# Mutating a minibinder against UPF0125 protein CO611_07450

The target is UPF0125 protein CO611_07450 from Xanthomonadaceae.

Target sequence: MKIEMLAVWPERVQSQTLTLADGATVADALAASTLARDFPLAGMAIFGKRVTETTVLHEGDRLELLRALLADPKQSRRKRAEAAQAEKTAKNKDRR

Starting minibinder sequence: SLSLEEKKEKLMEIAEEYKERLKKAKSQKEREEAFEEFEEELLEVIESLSDEEYDKVLEFLEEEARKRGLVPQENPVNQLMYMVVRELLQ

All structures and binding effects described here are computed predictions; none has been measured.

## Round 1: Asp55→Ala + Val85→Ala

The predicted verdict on this pair is detrimental relative to the reference, the best design so far, which remains the starting sequence. Binder Val85, in helix 4, rests against target Glu11, Arg12 and Val13, whereas Asp55, in binder helix 3, has no steady partner. The variant cannot be placed reliably on the target. Lost packing at position 85 is the likelier cause, although the mutations are not tested separately.

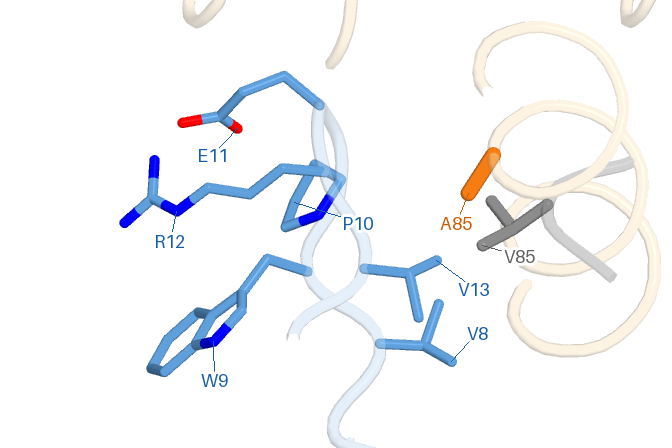
Val85→Ala beside target residues Val8 to Val13, with the old side chain in gray, the new one in orange and the target's residues in blue. Dashes in these pictures mark polar contacts in a single prediction; the text counts only contacts that most of the models share.

## Round 2: Ile46→Asp + Val71→Leu

These mutations weaken predicted affinity, and neither is kept. Ile46, in binder helix 2, lies against target Lys74, and binder loop residue Val71 meets target Gly48 and Arg50. No dependable binding mode emerges afterward. Aspartate could complement lysine's charge, but it probably cannot replace isoleucine's nonpolar packing.

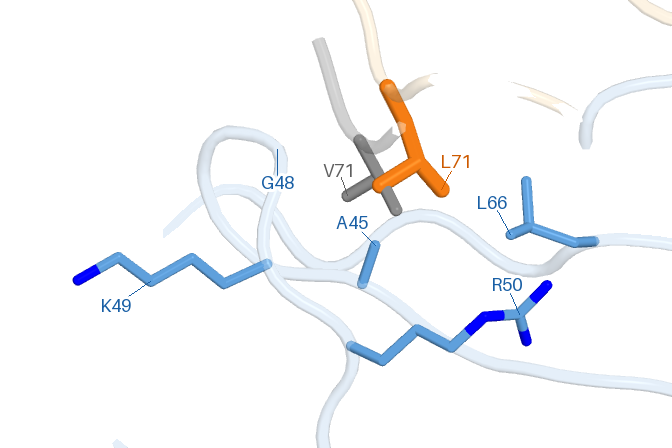
Val71→Leu with target Ala45, Gly48, Lys49, Arg50 and Leu66.

## Round 3: Arg31→Lys + Arg66→Lys

The modelled interface is about as good as that of the reference, which stays. In binder helix 2, Lys31 touches target Glu11 as arginine does, while position 66 in helix 3 still has no steady contact. Binder Val71 also reaches target Ala45. Both mutations preserve a long, positive side chain, which may explain the tolerance.

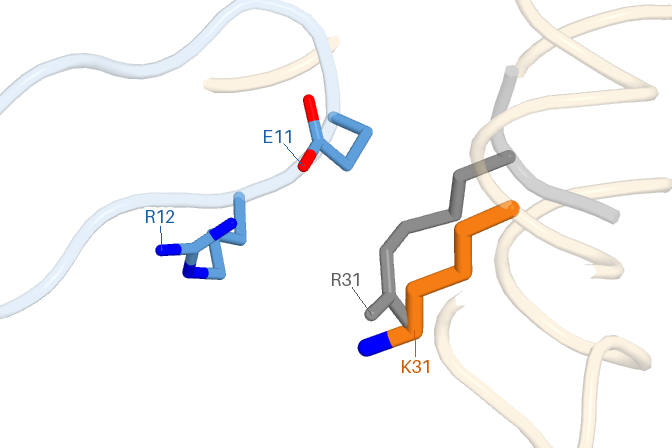
Arg31→Lys next to target Glu11 and Arg12.

## Round 4: Glu16→Lys + Met81→Ser

This variant is predicted to bind far more tightly and becomes the reference. Position 16, in binder helix 1, makes no steady contact in either form. In helix 4, the small Ser81 retains methionine's contact with target Pro10.

The shifts occur elsewhere. Target Arg77 trades its salt bridge with binder Glu47 for one with binder Asp51, binder Tyr82 settles against target Glu64, and binder Leu43 leaves target Pro73. Less bulk at position 81 may let the binder seat differently, but the contacts do not clearly explain so large a gain or assign it to either mutation.

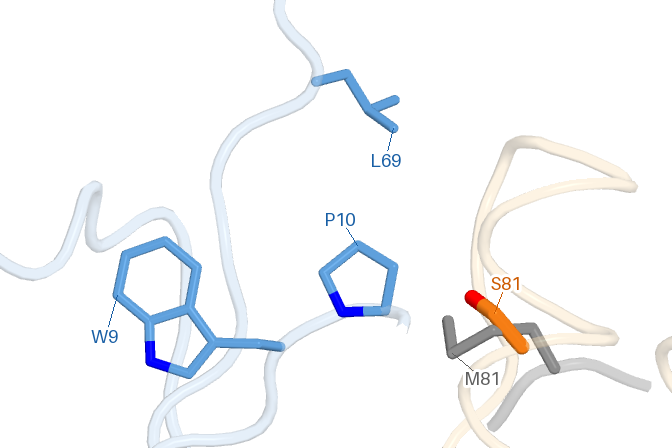
Met81→Ser near target Trp9, Pro10 and Leu69.

## Round 5: Leu70→Lys + Val85→Gly

The computed verdict is strongly detrimental, so the reference stands. Binder loop residue Leu70 only grazes target Gly48, while binder Val85 sits against target Glu11 and Val13. The variant has no reliable placement. Glycine removes the packing side chain and tends to destabilize helices, making position 85 the stronger suspect.

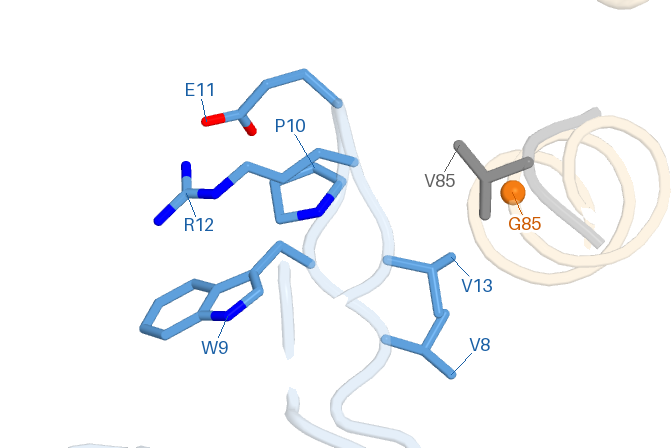
Val85→Gly alongside target residues Val8 to Val13.

## Round 6: Val71→Ile + Val85→Ala

This pair greatly weakens predicted affinity and is discarded. Binder Val71 fits against target Ala45, Gly48 and Arg50, and binder Val85 against target Glu11 and Val13. With one enlarged and the other trimmed, the complex becomes uncertain. Both replacements are nonpolar, suggesting that size matters at one or both sites.

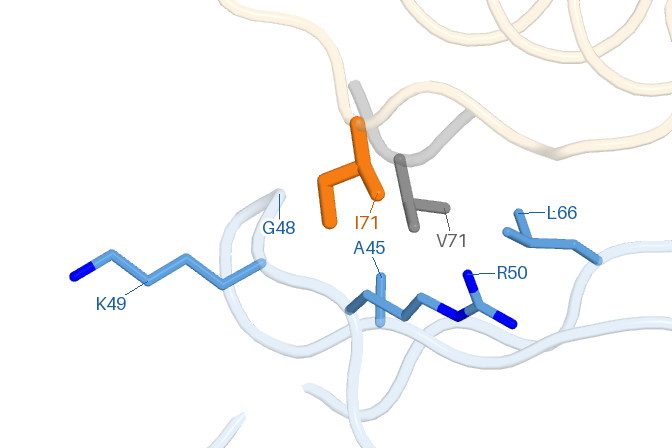
Val71→Ile among target Ala45, Gly48, Lys49, Arg50 and Leu66.

## Round 7: Arg31→Lys + Phe35→Val

The modelled interface is far worse than that of the reference, which is retained. In binder helix 2, Arg31 touches target Glu11 and hydrogen-bonds to its backbone, while Phe35 covers target Pro10. The variant finds no convincing position. Aromatic rings pack well against proline, and Arg31→Lys is tolerated in round 3, so losing Phe35 is the likelier cause, although the background now differs.

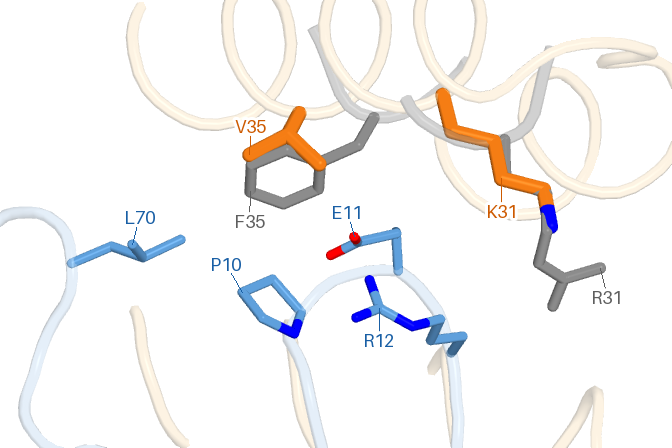
Phe35→Val + Arg31→Lys with target Pro10, Glu11, Arg12 and Leu70.

## Round 8: Gln28→Ala + Asp51→Ile

This variant is expected to bind less tightly than the reference and is set aside. Gln28, in binder helix 2, hydrogen-bonds to target Glu11 and leans on target Arg12; alanine keeps neither contact. In binder helix 3, Ile51 merely brushes target Arg77, where aspartate forms a salt bridge. Either lost polar interaction could account for the decline.

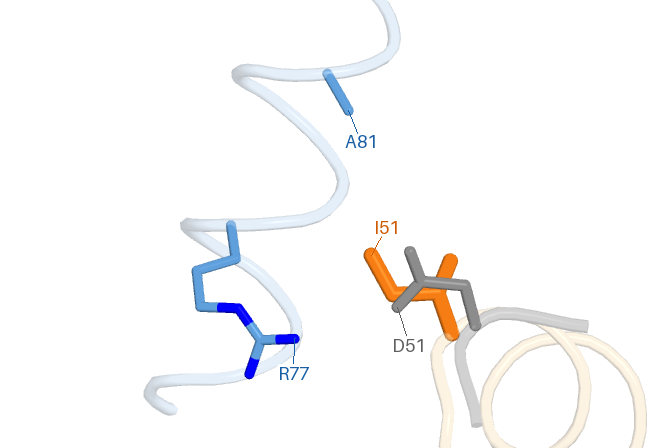
Asp51→Ile near target Arg77 and Ala81.

## Round 9: Arg31→Gln + Phe35→Asp

The predicted effect is strongly detrimental, and the reference is unchanged. Binder Arg31 and Phe35 engage target Glu11 and Pro10, respectively, but their replacements yield no trustworthy complex. Besides removing the aromatic ring, the pair makes the binder more negative near target Glu11, which may add repulsion.

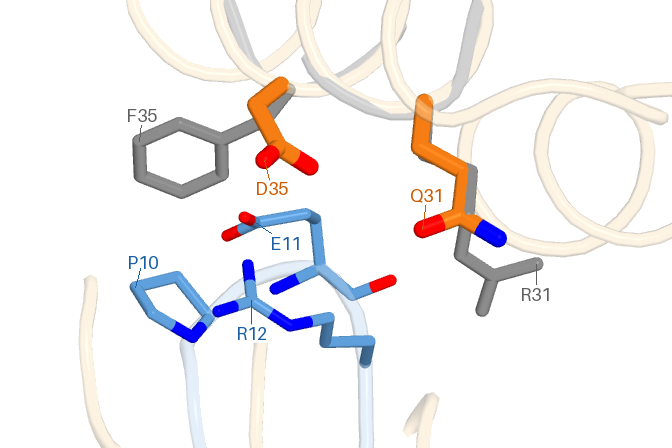
Arg31→Gln + Phe35→Asp, overlaid on the reference pose, with target Pro10, Glu11 and Arg12.

## Round 10: Glu47→Tyr + Val85→Tyr

Together these mutations sharply lower predicted affinity, and both are dropped. Glu47, in binder helix 2, makes only glancing contact with target Arg80, whereas binder Val85 nestles against target Glu11 and Val13. The variant's placement is unresolved. Tyrosine may be too bulky for the space that valine fills.

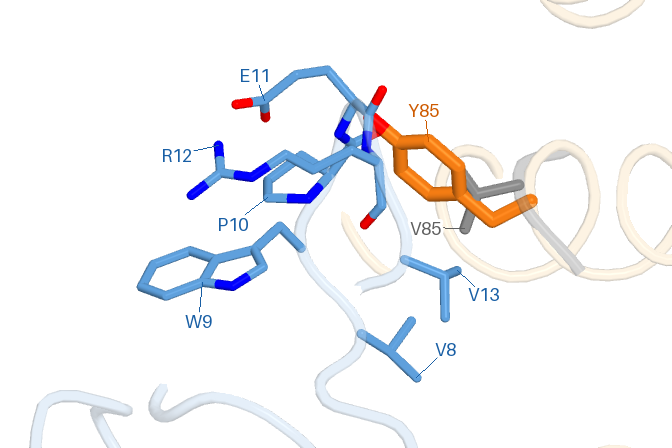
Val85→Tyr, overlaid on the reference pose, beside target residues Val8 to Val13.

## Round 11: Gln28→Asp + Val71→Gln

The computed interface is much poorer, so the reference holds. Binder Gln28 hydrogen-bonds to target Glu11, and binder Val71 contacts target Ala45, Gly48 and Arg50; the variant gives no dependable arrangement. Aspartate may repel target Glu11, and the longer, polar glutamine may fit valine's site poorly.

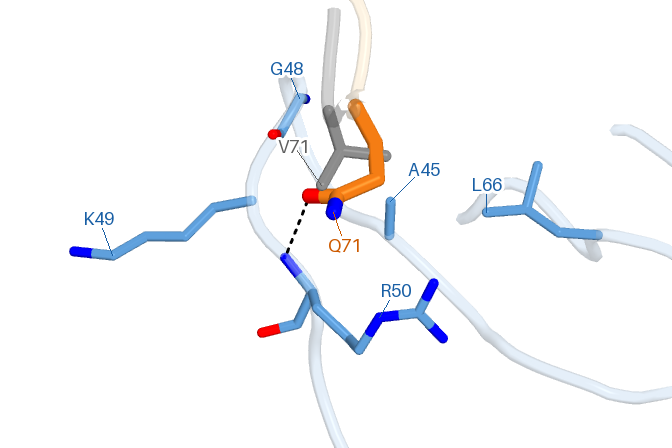
Val71→Gln with target Ala45, Gly48, Lys49, Arg50 and Leu66.

## Round 12: Gln28→Arg + Asp51→Glu

This variant is predicted to bind far less tightly and is not kept. Binder Arg28 gives up the hydrogen bond to target Glu11 and brings positive charge close to target Arg12. Binder Glu51 loses aspartate's salt bridge and only skims target Lys74 and Arg77. Either could contribute, but with opposite charges nearby, position 28 plausibly suits a neutral hydrogen-bonding side chain.

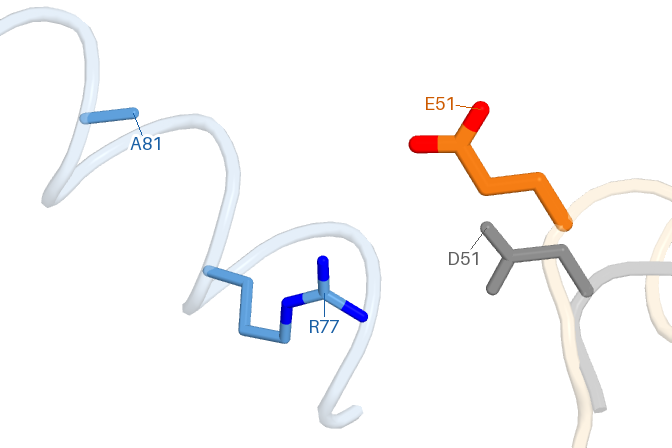
Asp51→Glu beside target Arg77 and Ala81.

## Round 13: Pro76→Ile + Arg86→Met

The predicted verdict is beneficial, and both mutations, in binder helix 4, enter the reference. Binder Arg86 forms a salt bridge with target Glu64 but lies near the like-charged target Arg62. Methionine still touches target Glu64 and adds target Val8, so reduced repulsion and nonpolar packing may outweigh the lost bridge. Binder position 76 has no steady contact either way, though replacing proline could alter the backbone.

Elsewhere, binder Gly69 gains a backbone hydrogen bond with target Gly48. Binder Asp51 loses its bridge to target Arg77, and binder Tyr82 its packing against target Glu64.

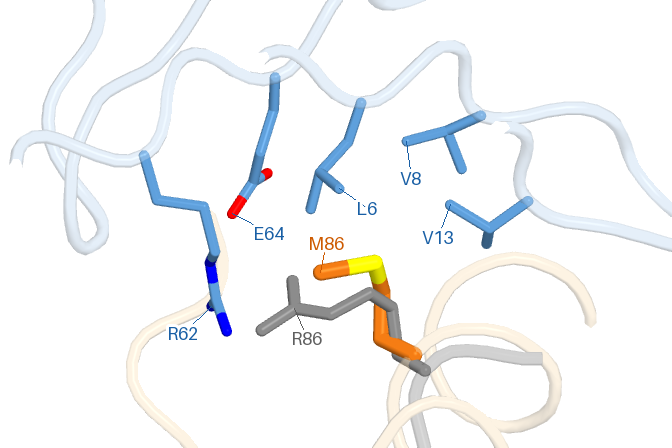
Arg86→Met among target Leu6, Val8, Val13, Arg62 and Glu64.

## Round 14: Leu43→Glu + Asn75→Ala

This pair greatly reduces predicted affinity and is rejected. In the current reference, Leu43 of binder helix 2 rests on target Pro73, and binder loop residue Asn75 hydrogen-bonds to the backbone of target Leu70. The variant cannot be positioned with confidence. Putting charge into a nonpolar contact and deleting a hydrogen-bonding amide are both plausible causes.

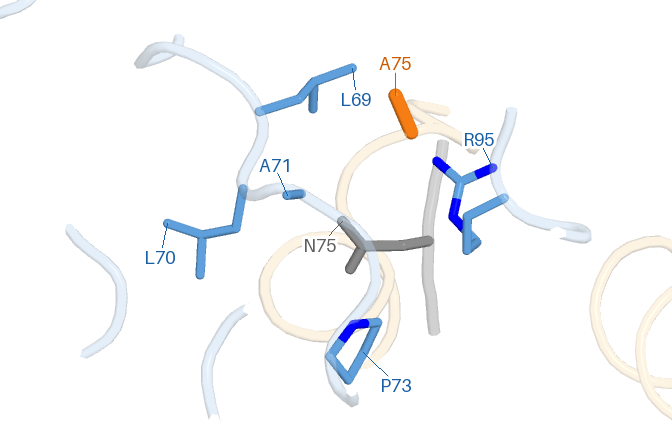
Asn75→Ala, overlaid on the reference pose, with target Leu69, Leu70, Ala71, Pro73 and Arg95.

## Round 15: Asn78→Gln + Leu89→Ala

The modelled interface is better, making this variant the reference. In binder helix 4, Asn78 lies against target Leu69 and Leu70. Glutamine keeps the latter contact and hydrogen-bonds to the backbone of target Arg67, probably helped by its extra methylene. Along the same helix, Leu89→Ala exchanges contact with target Leu6 for target Val13. The new hydrogen bond could explain the gain, but neither mutation is isolated.

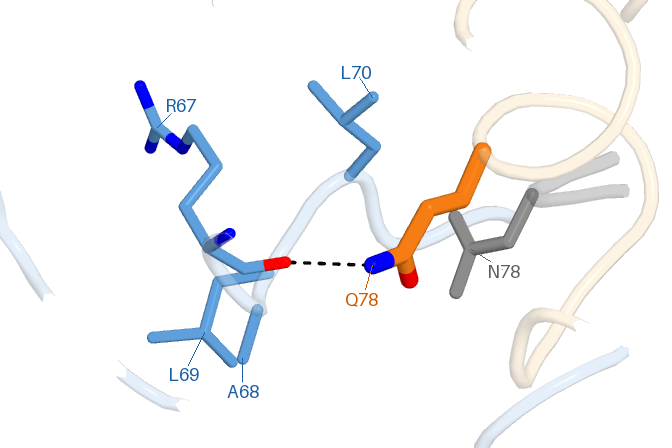
Asn78→Gln next to target Arg67, Ala68, Leu69 and Leu70.

## Round 16: Tyr54→Asp + Ser81→Ile

This variant is expected to bind far less tightly, leaving the reference in place. Tyr54, in binder helix 3, hydrogen-bonds to target Asp72 and spreads across target Asp72, Lys74 and Arg78. Aspartate keeps only the lysine contact and may repel target Asp72. Binder Ile81 retains target Pro10 and adds target Leu69, while binder Tyr82 loses target Val8. The missing ring at position 54 probably matters, though renewed bulk at 81 may contribute.

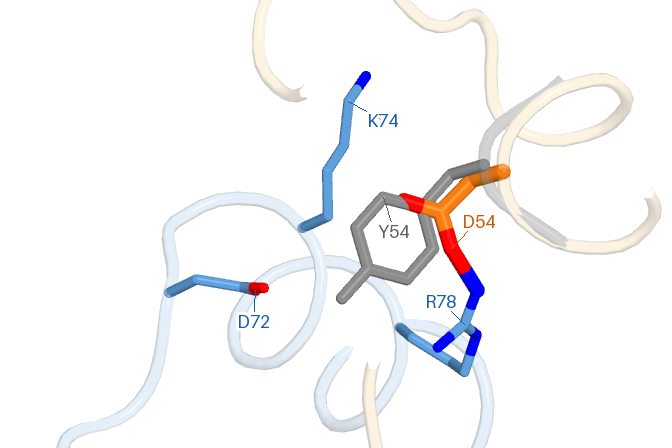
Tyr54→Asp with target Asp72, Lys74 and Arg78.

## The resulting design

The best design is the round 15 variant, carrying Glu16→Lys + Pro76→Ile + Asn78→Gln + Met81→Ser + Arg86→Met + Leu89→Ala. Its predicted binding is far better than that of the starting design, and its interface is modelled with confidence.

Final sequence: SLSLEEKKEKLMEIAKEYKERLKKAKSQKEREEAFEEFEEELLEVIESLSDEEYDKVLEFLEEEARKRGLVPQENIVQQLSYMVVMELAQ

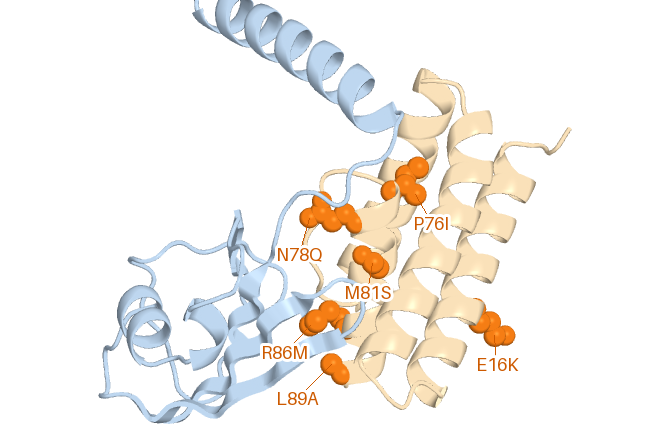
The whole final complex, with the target in pale blue, the binder in pale orange and side chains that differ from the start as orange spheres.

## What this target wants from a binder

Because the mutations come in pairs, preferences at single positions are inferences. Around target Pro10 to Val13, the predictions favor an aromatic ring at binder position 35, a neutral amide at 28, a long positive side chain at 31 and valine at 85. Elsewhere on binder helix 4, they favor small residues at 81 and 89, glutamine at 78 to reach the target backbone, and an uncharged, nonpolar residue at 86.

Against target Asp72 to Arg78, the favored binder keeps nonpolar Leu43 and Ile46, aromatic Tyr54 and the amide of Asn75. Binder Val71 supplies a compact contact near target Gly48.

The predictions disfavor variants that shrink or greatly enlarge binder Val85, enlarge Val71, remove the rings at 35 or 54, put acids at 43 or 46, or place either charge at 28. Individual salt bridges appear dispensable, whereas closely fitted side chains and well-placed hydrogen bonds mark the favored designs.